Target, a MarR family transcriptional regulator: MKELKIKRVYEAPALDDGVRILVDRLWPRGIKKEDAHIDFWDKEIAPSTELREWFGHKPELFEEFSKKYMQELKNHEDRLKEIKEMLKTKNVTLVYGAKDTKDNQAVVLKKVIDKI

Starting binder, a nanobody: EVQLVESGGGVVQPGGSLRLSCAASGFALSDSSNYWYRQAAGIERELIAAITVGGGIYYVDSVKGRFTISRDNSENTMYLQMNSLRAEDTGLYYCARLQLVLSGSGNTLKWYESWGQGTLVTVSS

The predicted pose of the binder on its target:
Amino acid sequence: MKELKIKRVYEAPALDDGVRILVDRLWPRGIKKEDAHIDFWDKEIAPSTELREWFGHKPELFEEFSKKYMQELKNHEDRLKEIKEMLKTKNVTLVYGAKDTKDNQAVVLKKVIDKI
Amino acid sequence: EVQLVESGGGVVQPGGSLRLSCAASGFALSDSSNYWYRQAAGIERELIAAITVGGGIYYVDSVKGRFTISRDNSENTMYLQMNSLRAEDTGLYYCARLQLVLSGSGNTLKWYESWGQGTLVTVSS
């Protein structure tokens, strides 16, 4: 398996990022499409609007957020498997906008894909 | 039918320049991420430059400042301008594309990869 990475959209992209997939429902503020270097914007795999607003980036809610988001991801099993299949030959980087580099949706999504 | 056709390779002296072209058919380059790879004899194919579907551009350190990737969407052609060429730039140069799409009712992610046949660049005195 090649590497599955997570990277904030405001960090410099690198060639070894491989396929860069944006996993935010809304386009990140303050960055143009051409500067984000995104290969695919997967709005549907991101947390629902309701879940994102409930979470509010509050670290104390992250454990419960993770459980709720994992439930939402059950609706996207085929897509998660296709990303896993891509990792057989390509690095993949899940790109996100959130300021908190530890308690965000990309961290949860990586854990789910790793266990497939 | 998807095709990528490279051209513009040849023999140049050290310090010279070449412009490679990658003409695409069967898909729009603007809908995909596009890459230049090179392969020297006895070495694995290496990615050297990319232009992503959103227009972002990046290079490997060994060519940064010397090579320029660009794309003309109206001609459906990608270019690699190679300046200040060195002997170590000798190799077979390939263009490639990667396109990710949702299929069916949007539940399945598909990805398509295509390669050209390559164009030879020789840098020698």

Numbering is sequential along each chain, not by an antibody scheme. The target site mixes nonpolar Leu15, Val19, Phe40 and Met86 with polar His37 and charged Glu34, Asp39, Arg79 and Lys90. The binder's CDR1 reaches target Asp39, CDR2 lies along Leu15, Glu34 and His37, and CDR3 covers Val19, Phe40 and Met86. All structures and outcomes here are computed, not measured.

Each variant makes swaps in the parent, the best binder so far.

Is Glu113→Pro something I'd regret ordering?

Prediction: Probably; modelled binding is far worse. Glu113 in CDR3 forms a salt bridge with target Lys90, while the variant has no reliable pose. Proline removes the charge and constrains the backbone, and either could be responsible.

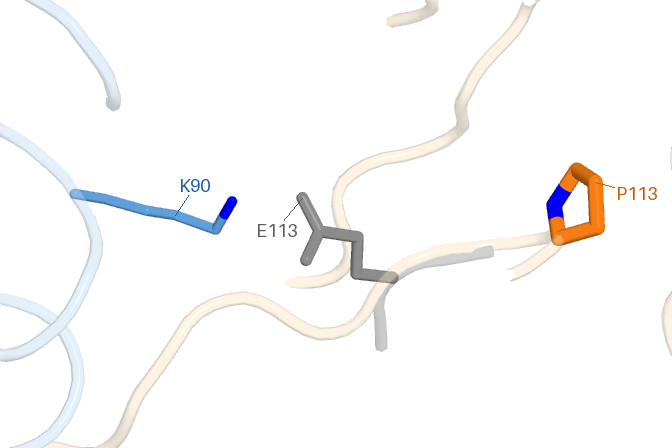
Glu113→Pro is overlaid on the parent's pose beside target Lys90, with the old side chain gray, the new one orange and target residues blue. Each close-up shows one of several predicted models, with close polar atoms joined by dashes; the text counts only contacts that most of the models share.

Keep, cut or indifferent: Val53→Asn, Gly56→His, Leu98→Gln and Leu102→Glu?

Prediction: Cut; expected binding falls sharply. In the parent, Val53 touches target Asp39, Gly56 bonds to target Glu34's backbone, and the leucines cover target Val19 and Phe40. The variant cannot be placed confidently, perhaps because polar side chains suit that greasy surface poorly.

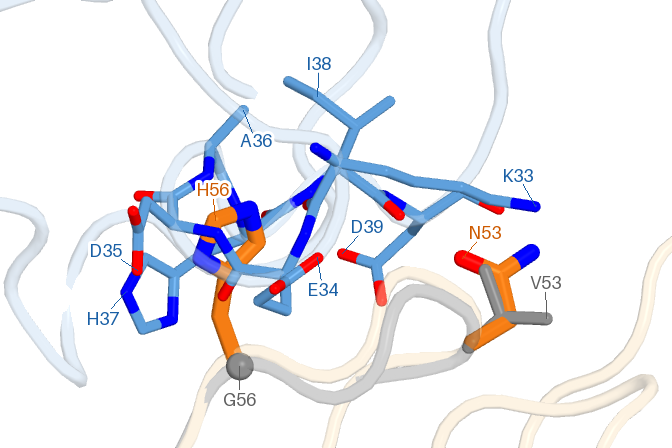
Gly56→His and Val53→Asn are overlaid on the parent's pose near target Glu34, His37 and Asp39.

Are Thr52→Asn, Leu98→Phe, Asn107→Gly and Leu109→Phe likely to hurt the interaction?

Prediction: Yes, they likely hurt it badly. The parent rests Thr52 on target His37, Leu98 on target Val19 and Leu109 on target Phe40, while Asn107 is peripheral. No dependable pose emerges. The larger rings may crowd the interface, but no swap can be singled out.

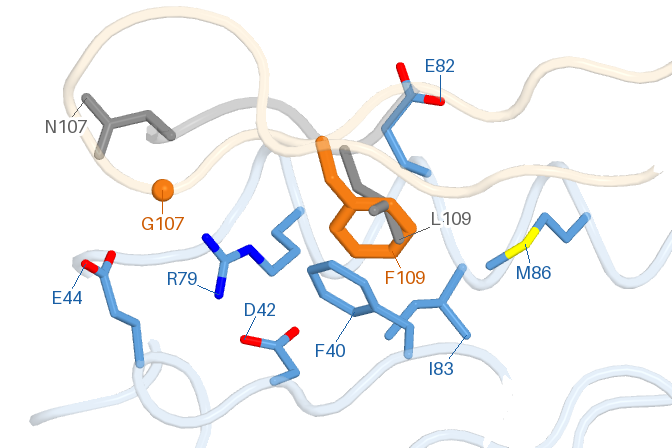
Leu109→Phe and Asn107→Gly appear with target Phe40, Arg79 and Glu82.

Would Tyr58→Arg hurt the binder's grip?

Prediction: No, the predicted grip improves, and this variant becomes the parent. Arginine keeps this CDR2 position's packing against target Pro13, Leu15 and His37 and adds a hydrogen bond to target Ala14's backbone. Binder Trp111 also gains one to target Glu82. These bonds apparently outweigh having the positive charge of target Arg20 nearby.

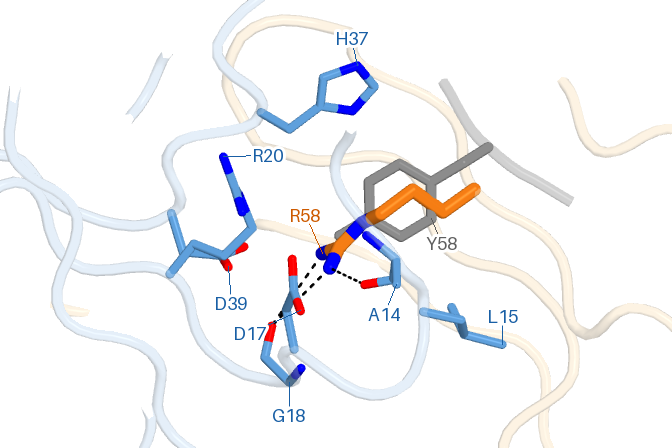
Tyr58→Arg appears with target Ala14, Leu15, Arg20 and His37.

Do Ile57→Thr, Tyr59→Trp, Leu98→Thr and Leu109→Ile give better predicted affinity than the parent has?

Prediction: No, computed affinity is much poorer. Thr57 gains a backbone hydrogen bond to target His37, but in CDR3, Thr98 loses target Val19 and Ile109 loses target Glu82. Hydrogen bonds from binder Tyr35 to target Asp39 and from binder Trp111 to target Glu82 also disappear. Together, the losses plausibly dominate.

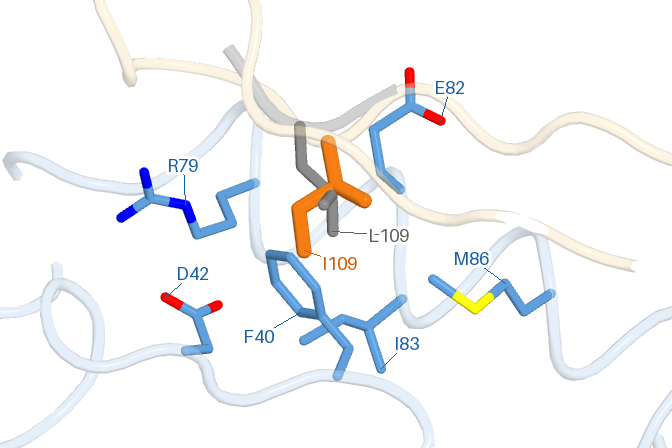
Leu109→Ile appears with target Phe40, Arg79 and Glu82.

Would I regret ordering Gly56→His alone?

Prediction: Probably; modelled binding drops steeply. Glycine only grazes the target, whereas histidine bonds to the backbone of target Glu34 and Asp35. However, binder Tyr35 and Val53 lose target Asp39, and binder Arg58 loses target Pro13. Accommodating the ring may shift CDR2 at its neighbors' expense.

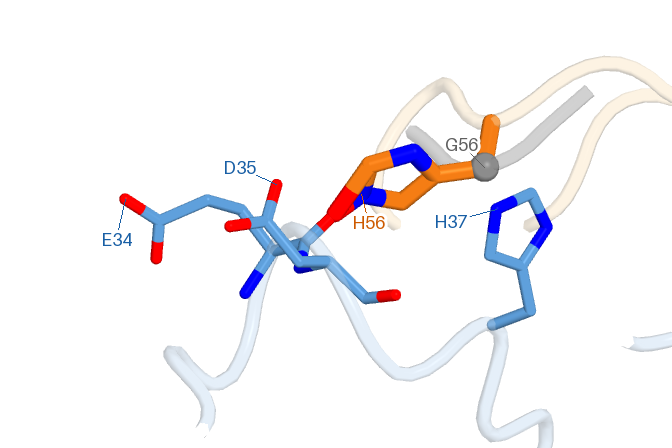
Gly56→His appears with target Glu34, Asp35 and His37.

What is the call on Gly54→Glu: keep, cut or indifferent?

Prediction: Indifferent; expected binding is flat, so the parent stays. Glutamate turns a faint CDR2 contact with target Lys33 into packing, while binder Val53 loses target Asp39, possibly an even trade.

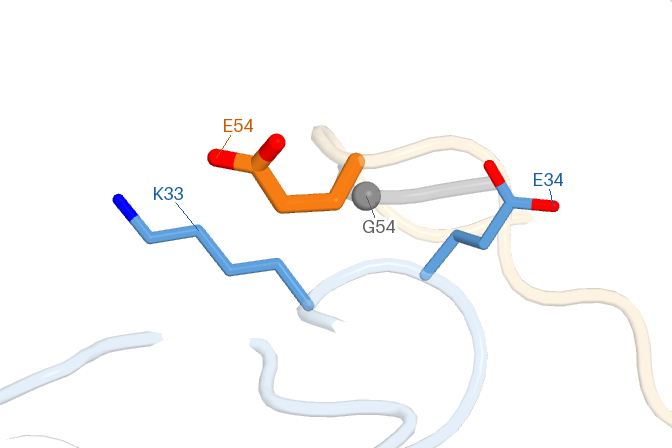
Gly54→Glu appears with target Lys33 and Glu34.

Could you tell me whether Leu100→Phe is likely to hurt the interaction?

Prediction: No, it is expected to help, and it is carried forward. This CDR3 residue still covers target Val19, Phe40 and Met86 and now reaches target Asp39, suggesting that the ring fills the patch better. Binder Lys110 gains a salt bridge with target Glu82, although some packing elsewhere, including on target Lys90, is lost.

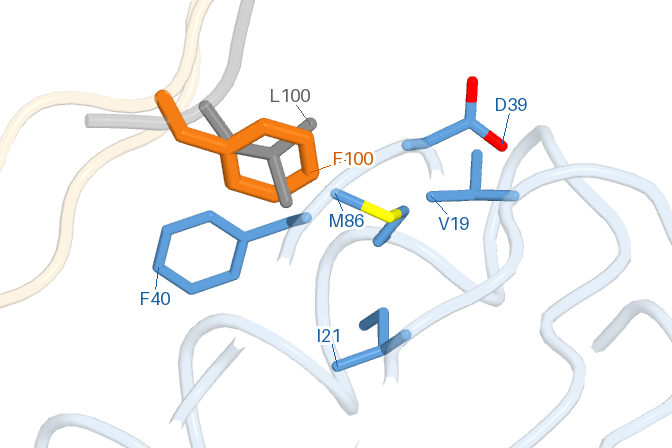
Leu100→Phe appears with target Val19, Asp39, Phe40 and Met86.

Does Val101→Ile improve on the parent's predicted affinity?

Prediction: No, computed affinity is about equal, and the parent stays. Neither side chain at this CDR3 position makes lasting contact with the target, so the extra carbon probably has little to act on.

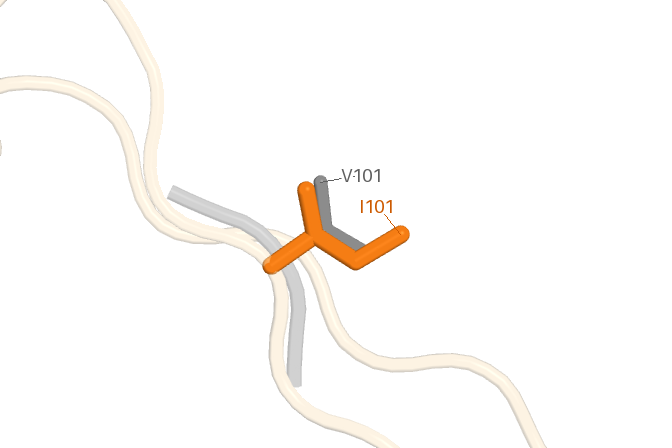
Val101→Ile appears with no target residue close enough to draw.

Is a variant with Thr52→Ser, Ile57→Trp, Arg58→Leu and Phe100→Val one I'd regret ordering?

Prediction: Not really; modelled binding is about the same, and the parent stays. Leu58 keeps packing but gives up arginine's polar contacts, which by now include a salt bridge with target Asp39. Val100 retains only target Phe40. New hydrogen bonds, from Ser52 to target His37 and from binder Leu109's backbone to target Glu82, may compensate.

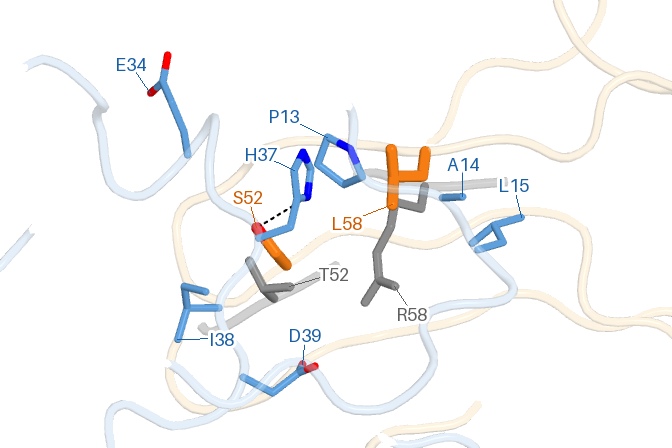
Arg58→Leu and Thr52→Ser appear with target Pro13, Leu15, His37 and Asp39.

Keep, cut or indifferent: Tyr35→Arg, Gly56→Thr, Phe100→Arg and Trp111→Phe?

Prediction: Cut; predicted binding is far weaker. In the parent, Tyr35 in CDR1 bonds to target Asp39, Trp111 bonds to target Glu82, and Phe100 covers the nonpolar patch. The variant finds no convincing pose. Burying a charge at position 100 is one plausible cause among several.

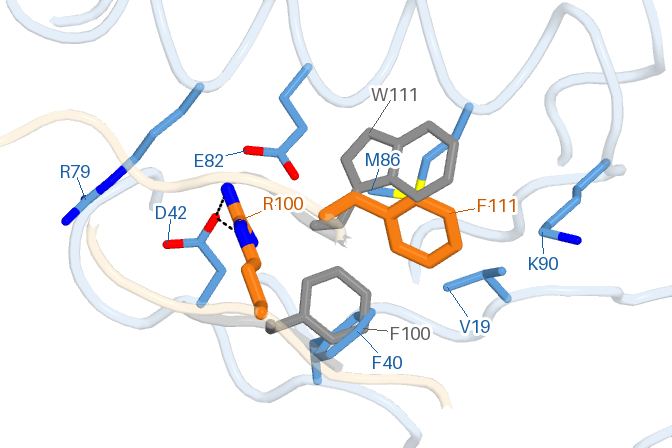
Trp111→Phe and Phe100→Arg appear with target Val19, Phe40, Glu82 and Met86.

Is Gly54→Pro likely to hurt the interaction?

Prediction: No, the computed interaction stays much the same, and the parent is kept. Proline settles against target Lys33 and Glu34, which glycine only brushes, while binder Thr52 loses target Ile38. As with glutamate, added contact here seems to bring no net benefit.

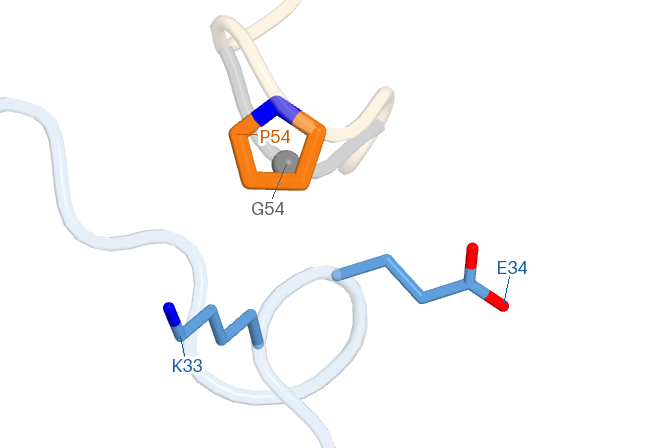
Gly54→Pro appears with target Lys33 and Glu34.

Would Ile57→Lys, Gln99→Glu, Val101→Ile and Asn107→Arg loosen the binder's grip?

Prediction: No, the modelled grip improves, and all four pass into the parent. Their own contacts do not explain why: position 57 still skims target His37, 99 and 101 make no stable contact, and 107 keeps its backbone bond to target Arg79. The effect may be indirect, since binder Arg58 now packs against target Arg20 and binder Leu98 against target Met86.

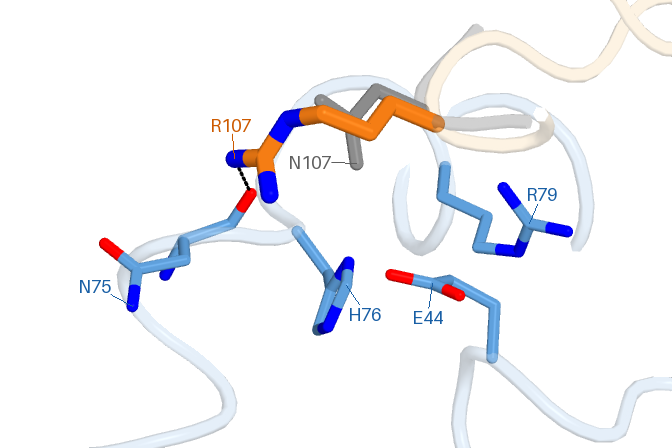
Asn107→Arg appears with target Glu44, Asn75, His76 and Arg79.

Do Arg58→Asn, Arg107→Asn, Lys110→Arg and Trp111→Phe raise predicted affinity above the parent's?

Prediction: No, expected affinity is poorer. The shorter Asn58 bonds to target Pro13's backbone but loses the salt bridge to target Asp39 and the bonds to target Ala14 and Gly18. Asn107 loses the bond to target Arg79. Phe111 keeps its packing but lacks tryptophan's ring NH and bonds less extensively to target Glu82. Any of these could contribute.

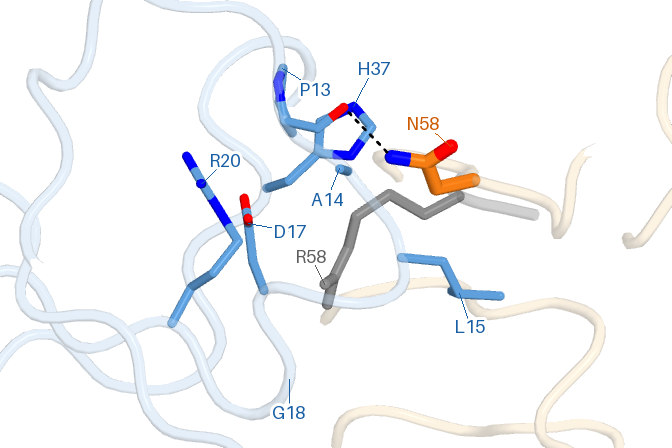
Arg58→Asn appears with target Pro13, Ala14, Gly18 and His37.

Is Lys110→Arg alone a swap I'd regret ordering?

Prediction: Not really; computed binding is essentially unchanged, and the parent stays. Both positive side chains form the salt bridge with target Glu82, suggesting that the previous variant's decline comes from its other swaps.

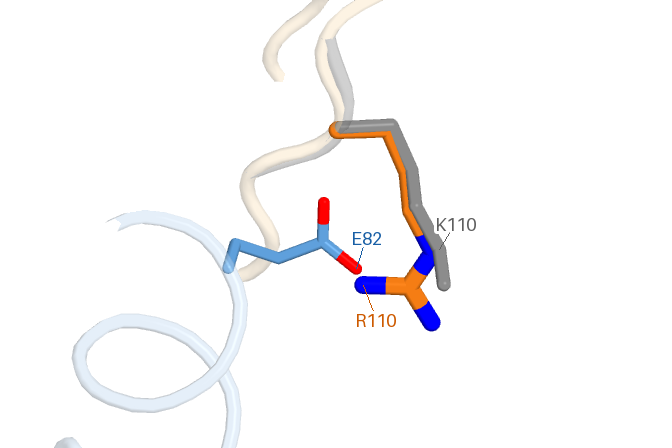
Lys110→Arg appears with target Glu82.

The best design overall carries Ile57→Lys, Tyr58→Arg, Gln99→Glu, Leu100→Phe, Val101→Ile and Asn107→Arg. It has a confidently modelled interface and is predicted to bind far better than the start.

Final sequence: EVQLVESGGGVVQPGGSLRLSCAASGFALSDSSNYWYRQAAGIERELIAAITVGGGKRYVDSVKGRFTISRDNSENTMYLQMNSLRAEDTGLYYCARLEFILSGSGRTLKWYESWGQGTLVTVSS

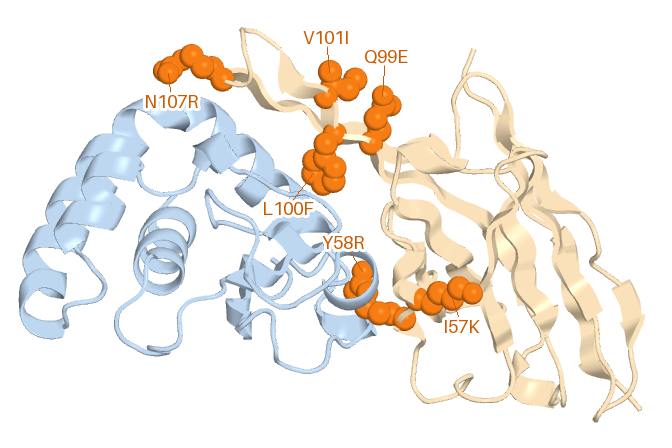
The final complex shows the target in pale blue and the binder in pale orange, with side chains that differ from the start as orange spheres.

Against this target, the predictions favor a nonpolar CDR3 surface over target Val19, Phe40 and Met86, with phenylalanine at binder position 100 and leucines retained at 98, 102 and 109. Around it they favor matched polar partners: binder Trp111 and a positive residue at 110 for target Glu82, binder Glu113 for target Lys90, and binder Ser33 and Tyr35 for target Asp39. At binder position 58 they favor arginine, which both packs and hydrogen-bonds. Neither Arg58 nor Phe100 appears indispensable, since one combination with nonpolar replacements holds level.

Binder positions 54 and 101 tolerate the swaps tried. The predictions argue against proline at 113 and histidine at 56 and, less certainly because those swaps come in groups, against polar or charged side chains over the nonpolar patch.